# Nanobody variants against a YjbQ family protein

Our target was a YjbQ family protein from Bacteria candidate phyla: MTTTMPITLELQTQSAKEVVDITARVEALIGGASGGSCHLFLRQTTAGLMVVTNETGVPEDIMDILQTLTPPIAFRHDSRAHVAAHFLSALVGPSVHVPVRDGKLALGEFQRIVLMEFEGPRRREVEMRLLADA

The starting nanobody, numbered sequentially along its chain, was: QVQLQESGGGLVQPGGSLRLSCAASGFTFSDYNMYWVRQAPGEGREWVSVILPDGDEKYYADSVKGRFTIARDNVKNTLYLLMDSLKSDDTAVYYCAAKYADYYFPRKRIHWGQGTQVTVSS

Modelled complex:
Amino acid sequence: MTTTMPITLELQTQSAKEVVDITARVEALIGGASGGSCHLFLRQTTAGLMVVTNETGVPEDIMDILQTLTPPIAFRHDSRAHVAAHFLSALVGPSVHVPVRDGKLALGEFQRIVLMEFEGPRRREVEMRLLADA
Amino acid sequence: QVQLQESGGGLVQPGGSLRLSCAASGFTFSDYNMYWVRQAPGEGREWVSVILPDGDEKYYADSVKGRFTIARDNVKNTLYLLMDSLKSDDTAVYYCAAKYADYYFPRKRIHWGQGTQVTVSS
């Protein structure tokens, strides 16, 4: 059984800043794929995708650290918070690429795929594509 | 013994509706991702939809989005597919499938039903 691609994961974030673990959703959608790679692409510019540790509290600490990366410089745009969200989205990036083996994501023991919300609550769309091995 | 038994297939005209059911036994239904997969004559198997254990998260192939609805009843151990606005392209054998939903100890095995024929013809 192989999921027909691409498919859109539609997510509703609940907070202004949020770490959403989407690993279960992605696992369900790769189904029985035996190999290849899973490509995820976020369609918005105020959130990002990352593979991070699942150690308790550390994903949220990573969010807090990211929030410190907007130095006090003059911005052309009126809203510093809005520009910061776009900056973090660009810095983190909109995509991840995870190998697939034996019907599962080939993640390390502590790795999880997360959506990093920088300007929520908001509807987010993550396009998923499974690229099969030749 | 794991068993998945589909029912509800048949002949229907374009624009019609059908409801498929899949009765499950021999495993803890609420621990499994449940799938509908179809196979048209001369083609490979095509994923149609998936529903995660709690029933809150559902995903559909683009070809059926907006027309098909997946649901599960974890009390009755039954999976459903409500198919509306059927087209000739939906003609296929529809299979129920189950895969264990555990992050720590994922299992490779997929359990399959026998399939139920859906034919959309004028």

The structures and binding effects here are all model predictions, so experiments might tell a different story.

## I110F

Let's begin in the nanobody's CDR3, where I110F replaced an isoleucine that only grazed the target's M1 and G32. Computed binding went down. The mutant had no reliable pose, so we can only suspect that a rigid ring was too bulky here.

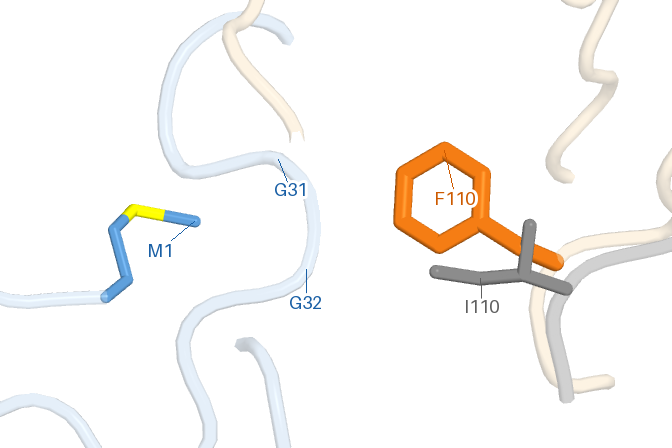
I110F is shown near target M1, G31 and G32, with the old side chain gray, the new one orange and target residues blue. Here and below, any dashes link polar atoms that lie close in one sampled model; the description keeps to bonds found in a majority of the models.

## Y103N

Also in CDR3, Y103N replaced a tyrosine resting against A24 in a target helix. This change was predicted to be deleterious, and its contacts were uncertain. A small, polar amide probably covered the helix surface less well than the ring had.

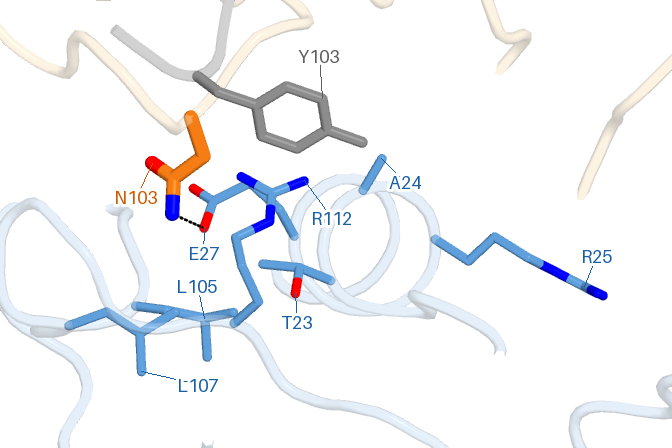
Y103N appears with target T23, A24, E27 and R112.

## Y35F and Y59V

Now consider two changes together, Y35F in CDR1 and Y59V in CDR2. Y35 touched target M1 and G31 and hydrogen-bonded to the backbone of A28, while Y59 lay against target L9, R25 and L29.

Computed binding went down sharply, with no dependable pose. Phenylalanine lacks the bonding hydroxyl and valine lacks the ring's reach, so either loss could have been responsible.

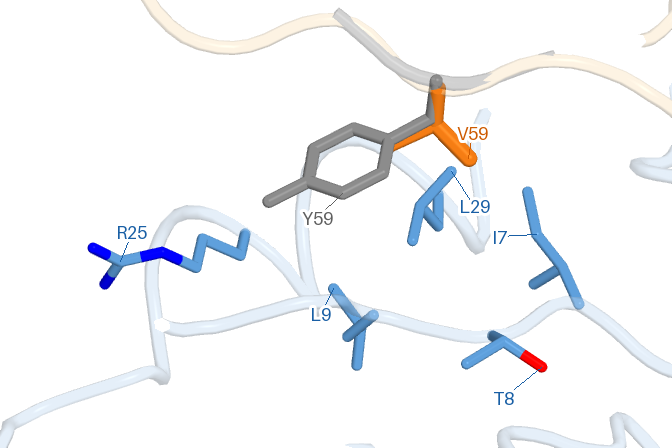
Y59V is overlaid on the parent's pose near target L9, R25 and L29.

## Y35R

What about position 35 alone? Y35R put arginine in place of the tyrosine bonded to target A28. The prediction was strongly deleterious, and the mutant could not be placed with confidence. A flexible, charged chain was presumably a poor substitute for a ring holding its hydroxyl against the target backbone.

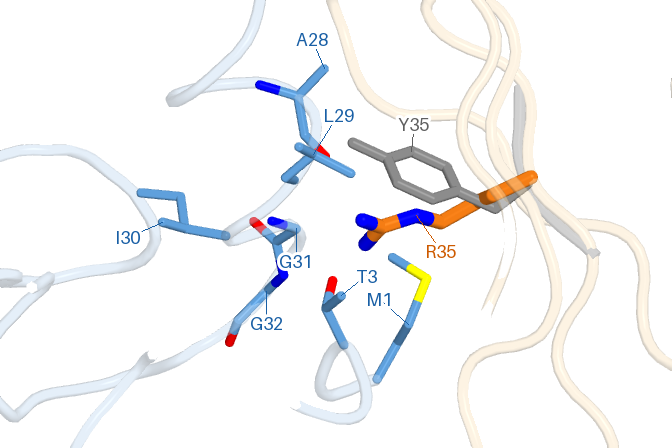
Y35R is overlaid on the parent's pose near target M1, A28 and G31.

## N33S and Y59E

This mutant combined N33S, at a CDR1 asparagine touching target A28, with Y59E, at the tyrosine covering target L9, R25 and L29. Computed binding went far down, and no trustworthy structure emerged. A carboxylate beside two leucines may have been costly, though we cannot separate that from the serine's effect.

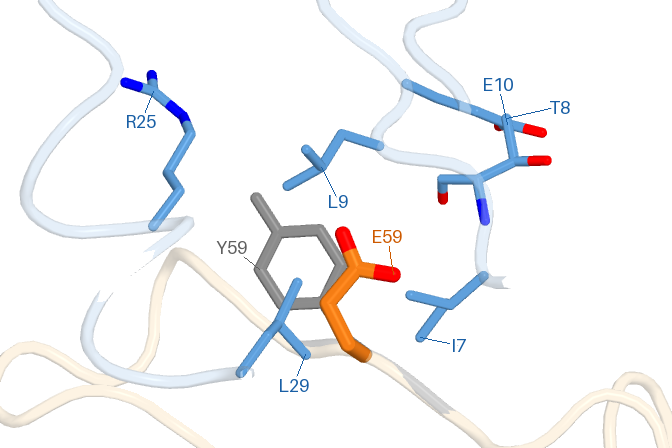
Y59E is superimposed on the parent's pose beside target L9, R25 and L29.

## L52D

In CDR2, L52D replaced a leucine that sat against target A28. It was predicted to be highly deleterious, leaving the pose unresolved. Alanine's methyl group offers a charge no partner, so burying aspartate there would probably cost water contacts for little return.

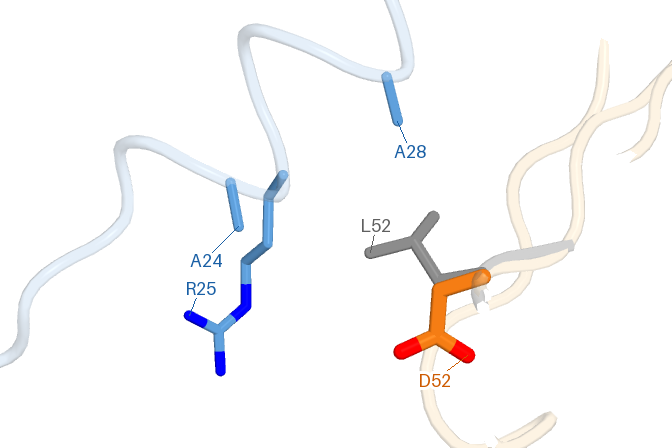
L52D is overlaid on the parent's pose beside target A24, R25 and A28.

## Y59Q

Y59Q exchanged the CDR2 ring lying across target L9, R25 and L29 for an uncharged amide. Computed binding dropped steeply. We had no reliable new contacts, but this single change suggested that polar groups alone could not replace tyrosine's broad face against the leucines.

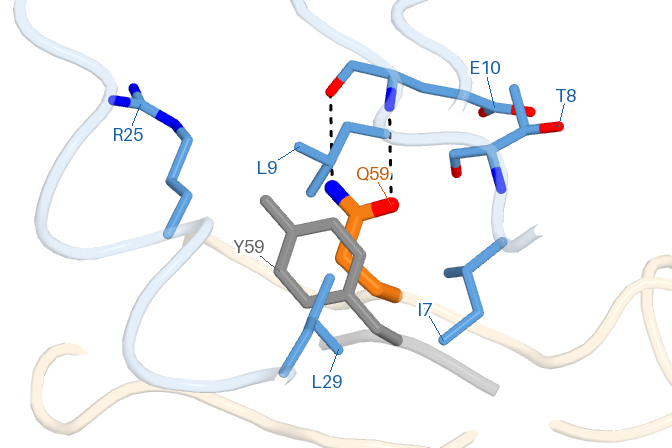
Y59Q appears with target L9, R25 and L29.

## K99L

Back in CDR3, K99L replaced a lysine that touched target G31 and hydrogen-bonded to the backbone of G103. The change was predicted to be deleterious, with an uncertain pose. Leucine's side chain cannot donate a hydrogen bond, which may explain the loss.

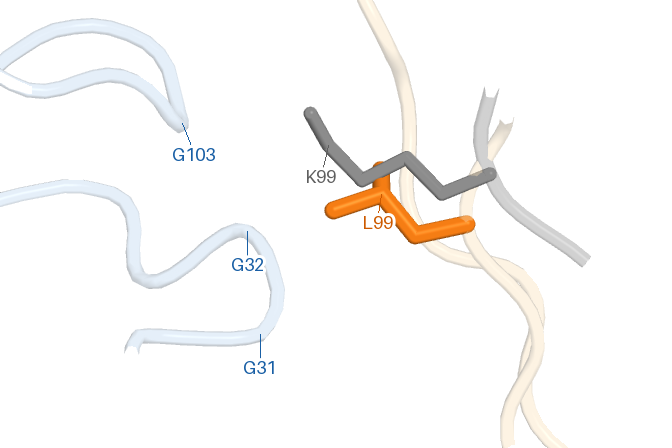
K99L is shown near target G31, G32 and G103.

## Y100D

Next door, Y100D altered a CDR3 tyrosine that had no consistent contact with the target. Computed binding went down, and the mutant lacked a convincing pose. The contacts did not explain this, although the ring might have supported the loop's shape.

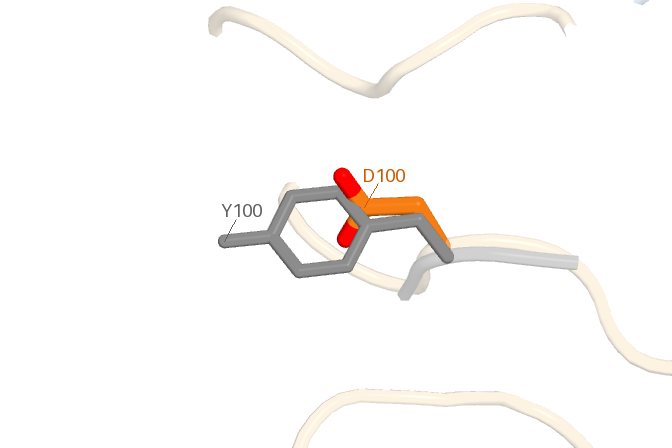
Y100D is shown with no target residue close enough to draw.

## Y103I

The starting nanobody was still the parent sequence when Y103I replaced the CDR3 tyrosine touching target A24. Computed binding went up substantially, and this mutant became the parent sequence.

Isoleucine kept the contact with A24 and also reached target T23, E27 and R112. Remember that asparagine had fared worse than tyrosine here. Shrinking the side chain was therefore not enough, and a compact, branched hydrocarbon seemed to fit the helix better.

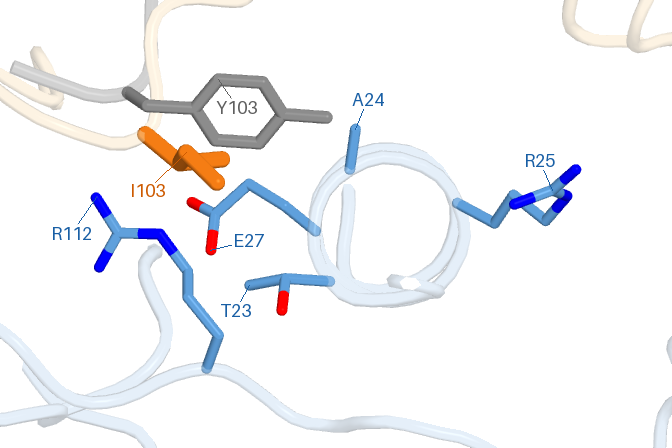
Y103I appears with target T23, A24, E27 and R112.

## Y59Q and Y104D

On that background, Y59Q was paired with Y104D in CDR3. Y59 touched target L9 and L29, while Y104 hydrogen-bonded to target N54 and leaned on R112. The pair was predicted to be strongly deleterious.

Q59 retained target L9 and bonded to the backbone of E10, but lost L29. D104 gave up target N54 and formed a salt bridge with R112. Further bridges joined binder K65 to target E10 and binder K108 to target D102, while binder W47 lost target T3 and binder K99 lost a bond to target G31. Apparently the new charge pairs could not repay the lost packing and hydrogen bonds.

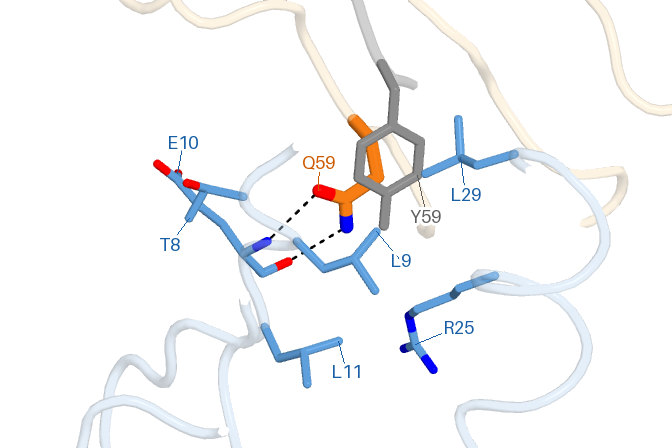
Y59Q is shown beside target L9, E10 and L29.

## Y59K

Y59K brought a positive charge to the CDR2 site touching target L9 and L29. Computed binding went down markedly, and no clear pose was found. Like glutamine, lysine probably lacked the flat, nonpolar surface suited to these leucines, and target R25 nearby might have repelled it.

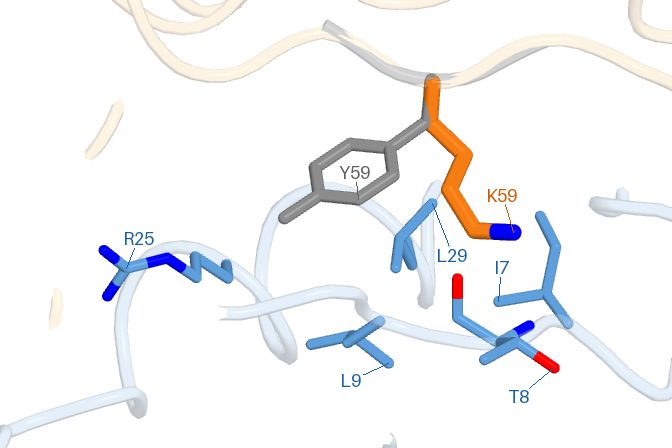
Y59K is overlaid on the parent's pose near target L9, R25 and L29.

## N33M and K108R

Here N33M changed the CDR1 contact with target A28, and K108R changed a CDR3 contact with target D102. Together they were predicted to be highly deleterious.

M33 spread across target A24, E27 and A28, while R108 only brushed target K104. The pose shifted, bringing binder V50 against target A28 and binder K99 against target E27. However, binder Y35, V37 and W47 lost contacts with M1 or T3 at the target's N terminus. That loss may have outweighed the gains, though neither change can be singled out.

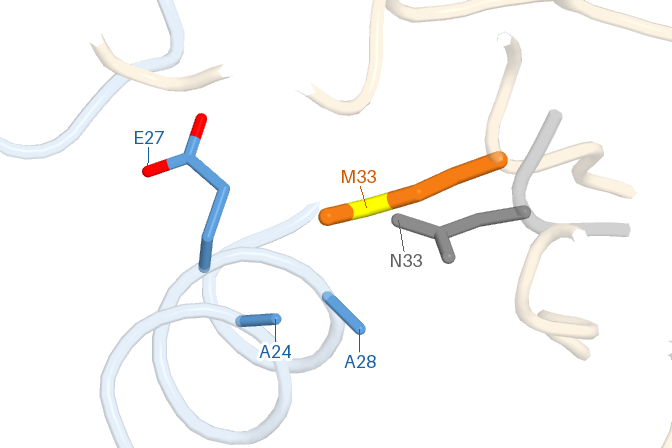
N33M appears with target A24, E27 and A28.

## N33F

N33F, on its own, replaced the same asparagine beside target A28. Computed binding went up, and the change joined Y103I in the parent sequence.

F33 touched both target E27 and A28. Binder K99 gained contact with target E27, including a bond to its backbone, and the backbone of binder D102 bonded to target K104. Meanwhile, binder I103 and Y104 lost target R112, and Y104 lost its bond to target N54. The ring's fuller coverage of the helix plausibly tipped the balance.

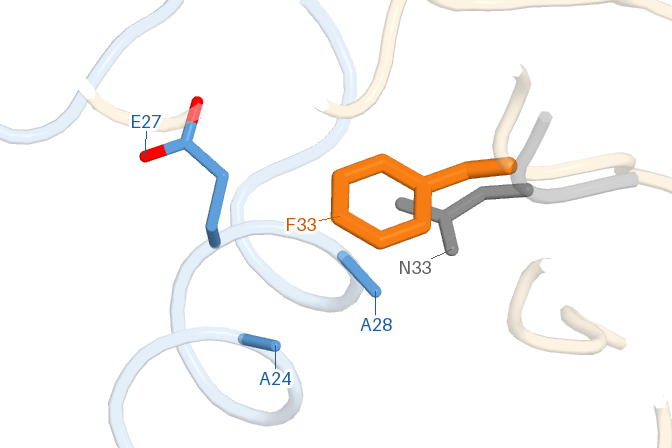
N33F is shown beside target A24, E27 and A28.

## Y35F and Y59V with F33 and I103

Y35F and Y59V then returned in this new setting. Y35 touched target A28 and G31 and bonded to the A28 backbone, while Y59 touched target L9, R25 and L29 and bonded to R25.

Computed binding fell sharply, without a credible pose. The gains elsewhere apparently could not compensate for losing the hydroxyl, the ring, or both.

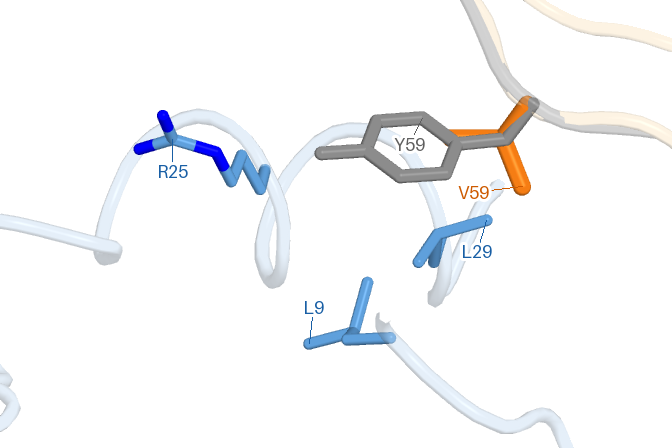
Y59V is superimposed on the parent's pose near target L9, R25 and L29.

## E57D and R107P

E57D shortened a CDR2 side chain that formed a salt bridge with target R25, and R107P replaced a CDR3 arginine touching target D102. The pair was predicted to be beneficial, and both entered the parent sequence.

D57 kept the bridge and also nestled against R25, while P107 touched target D102 and K104. Binder Y104 regained its bond to target N54, although binder K99 lost packing against target G31. A snugger charge pair or a proline-stiffened loop could have helped, but neither change was tested alone.

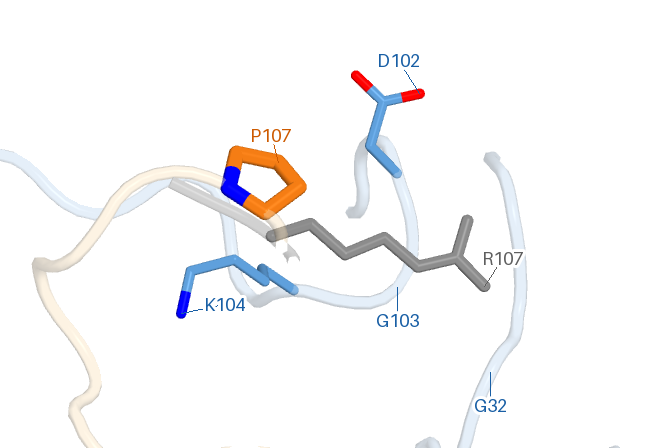
R107P appears with target D102, G103 and K104.

## I103Y

I103Y restored the starting tyrosine in CDR3, where isoleucine now touched target T23 and E27 and bonded through its backbone to target K104. Computed binding went down.

Of those partners, tyrosine kept only T23. Binder V50 gained target A28, but binder Y104 and F105 lost their hydrogen bonds to the target. The larger ring seemed to unsettle the neighboring stretch of loop.

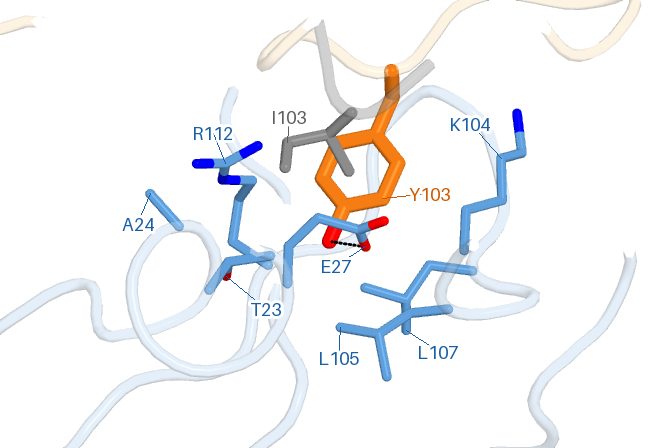
I103Y is shown near target T23, E27 and K104.

## Y35W

Y35W enlarged the CDR1 ring that touched target M1, A28 and G31 and bonded to the A28 backbone. The change was predicted to be strongly deleterious, and the pose was indeterminate. Taken with the arginine result, this suggested that the site depended on tyrosine's particular shape and hydroxyl placement.

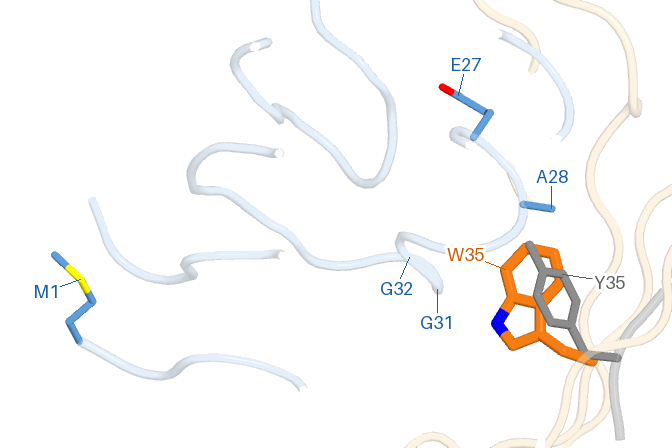
Y35W appears with target M1, A28 and G31.

## N33F, E57D, Y103I and R107P together

The best design overall carried these four changes, and its computed binding was far above that of the start.

Its sequence was: QVQLQESGGGLVQPGGSLRLSCAASGFTFSDYFMYWVRQAPGEGREWVSVILPDGDDKYYADSVKGRFTIARDNVKNTLYLLMDSLKSDDTAVYYCAAKYADIYFPPKRIHWGQGTQVTVSS

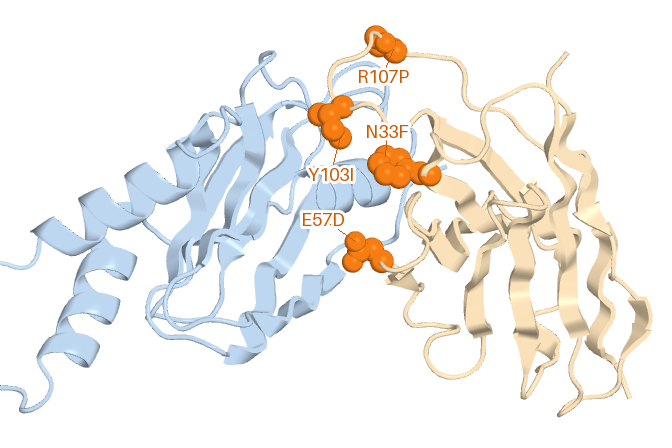
The whole final complex is shown with the target pale blue, the binder pale orange and side chains differing from the start as orange spheres.

So what did this target want from a binder? The predictions favored nonpolar coverage of its helix from T23 to L29, supplied by a compact isoleucine at binder position 103, phenylalanine at 33 and leucine at 52. They favored tyrosine at 35, bonding to the target backbone, and at 59, lying against target R25 and L29. The target's N terminus rested against binder I110 and the framework residues V37, W47 and W112.

Around that core, the favored design used lysine at 99 to bond to the target backbone and pair with target E27. Its CDR3 backbone bonded to target K104, and its Y104 to target N54 and Q111. Aspartate at 57, facing target R25, and proline at 107 were favored as a pair.

The predictions argued against charged or small polar replacements at binder positions 35, 52, 59 and 103, extra bulk at 35, 103 or 110, leucine at 99 and aspartate at 100. They also cautioned against trading well-fitted tyrosines for additional salt bridges.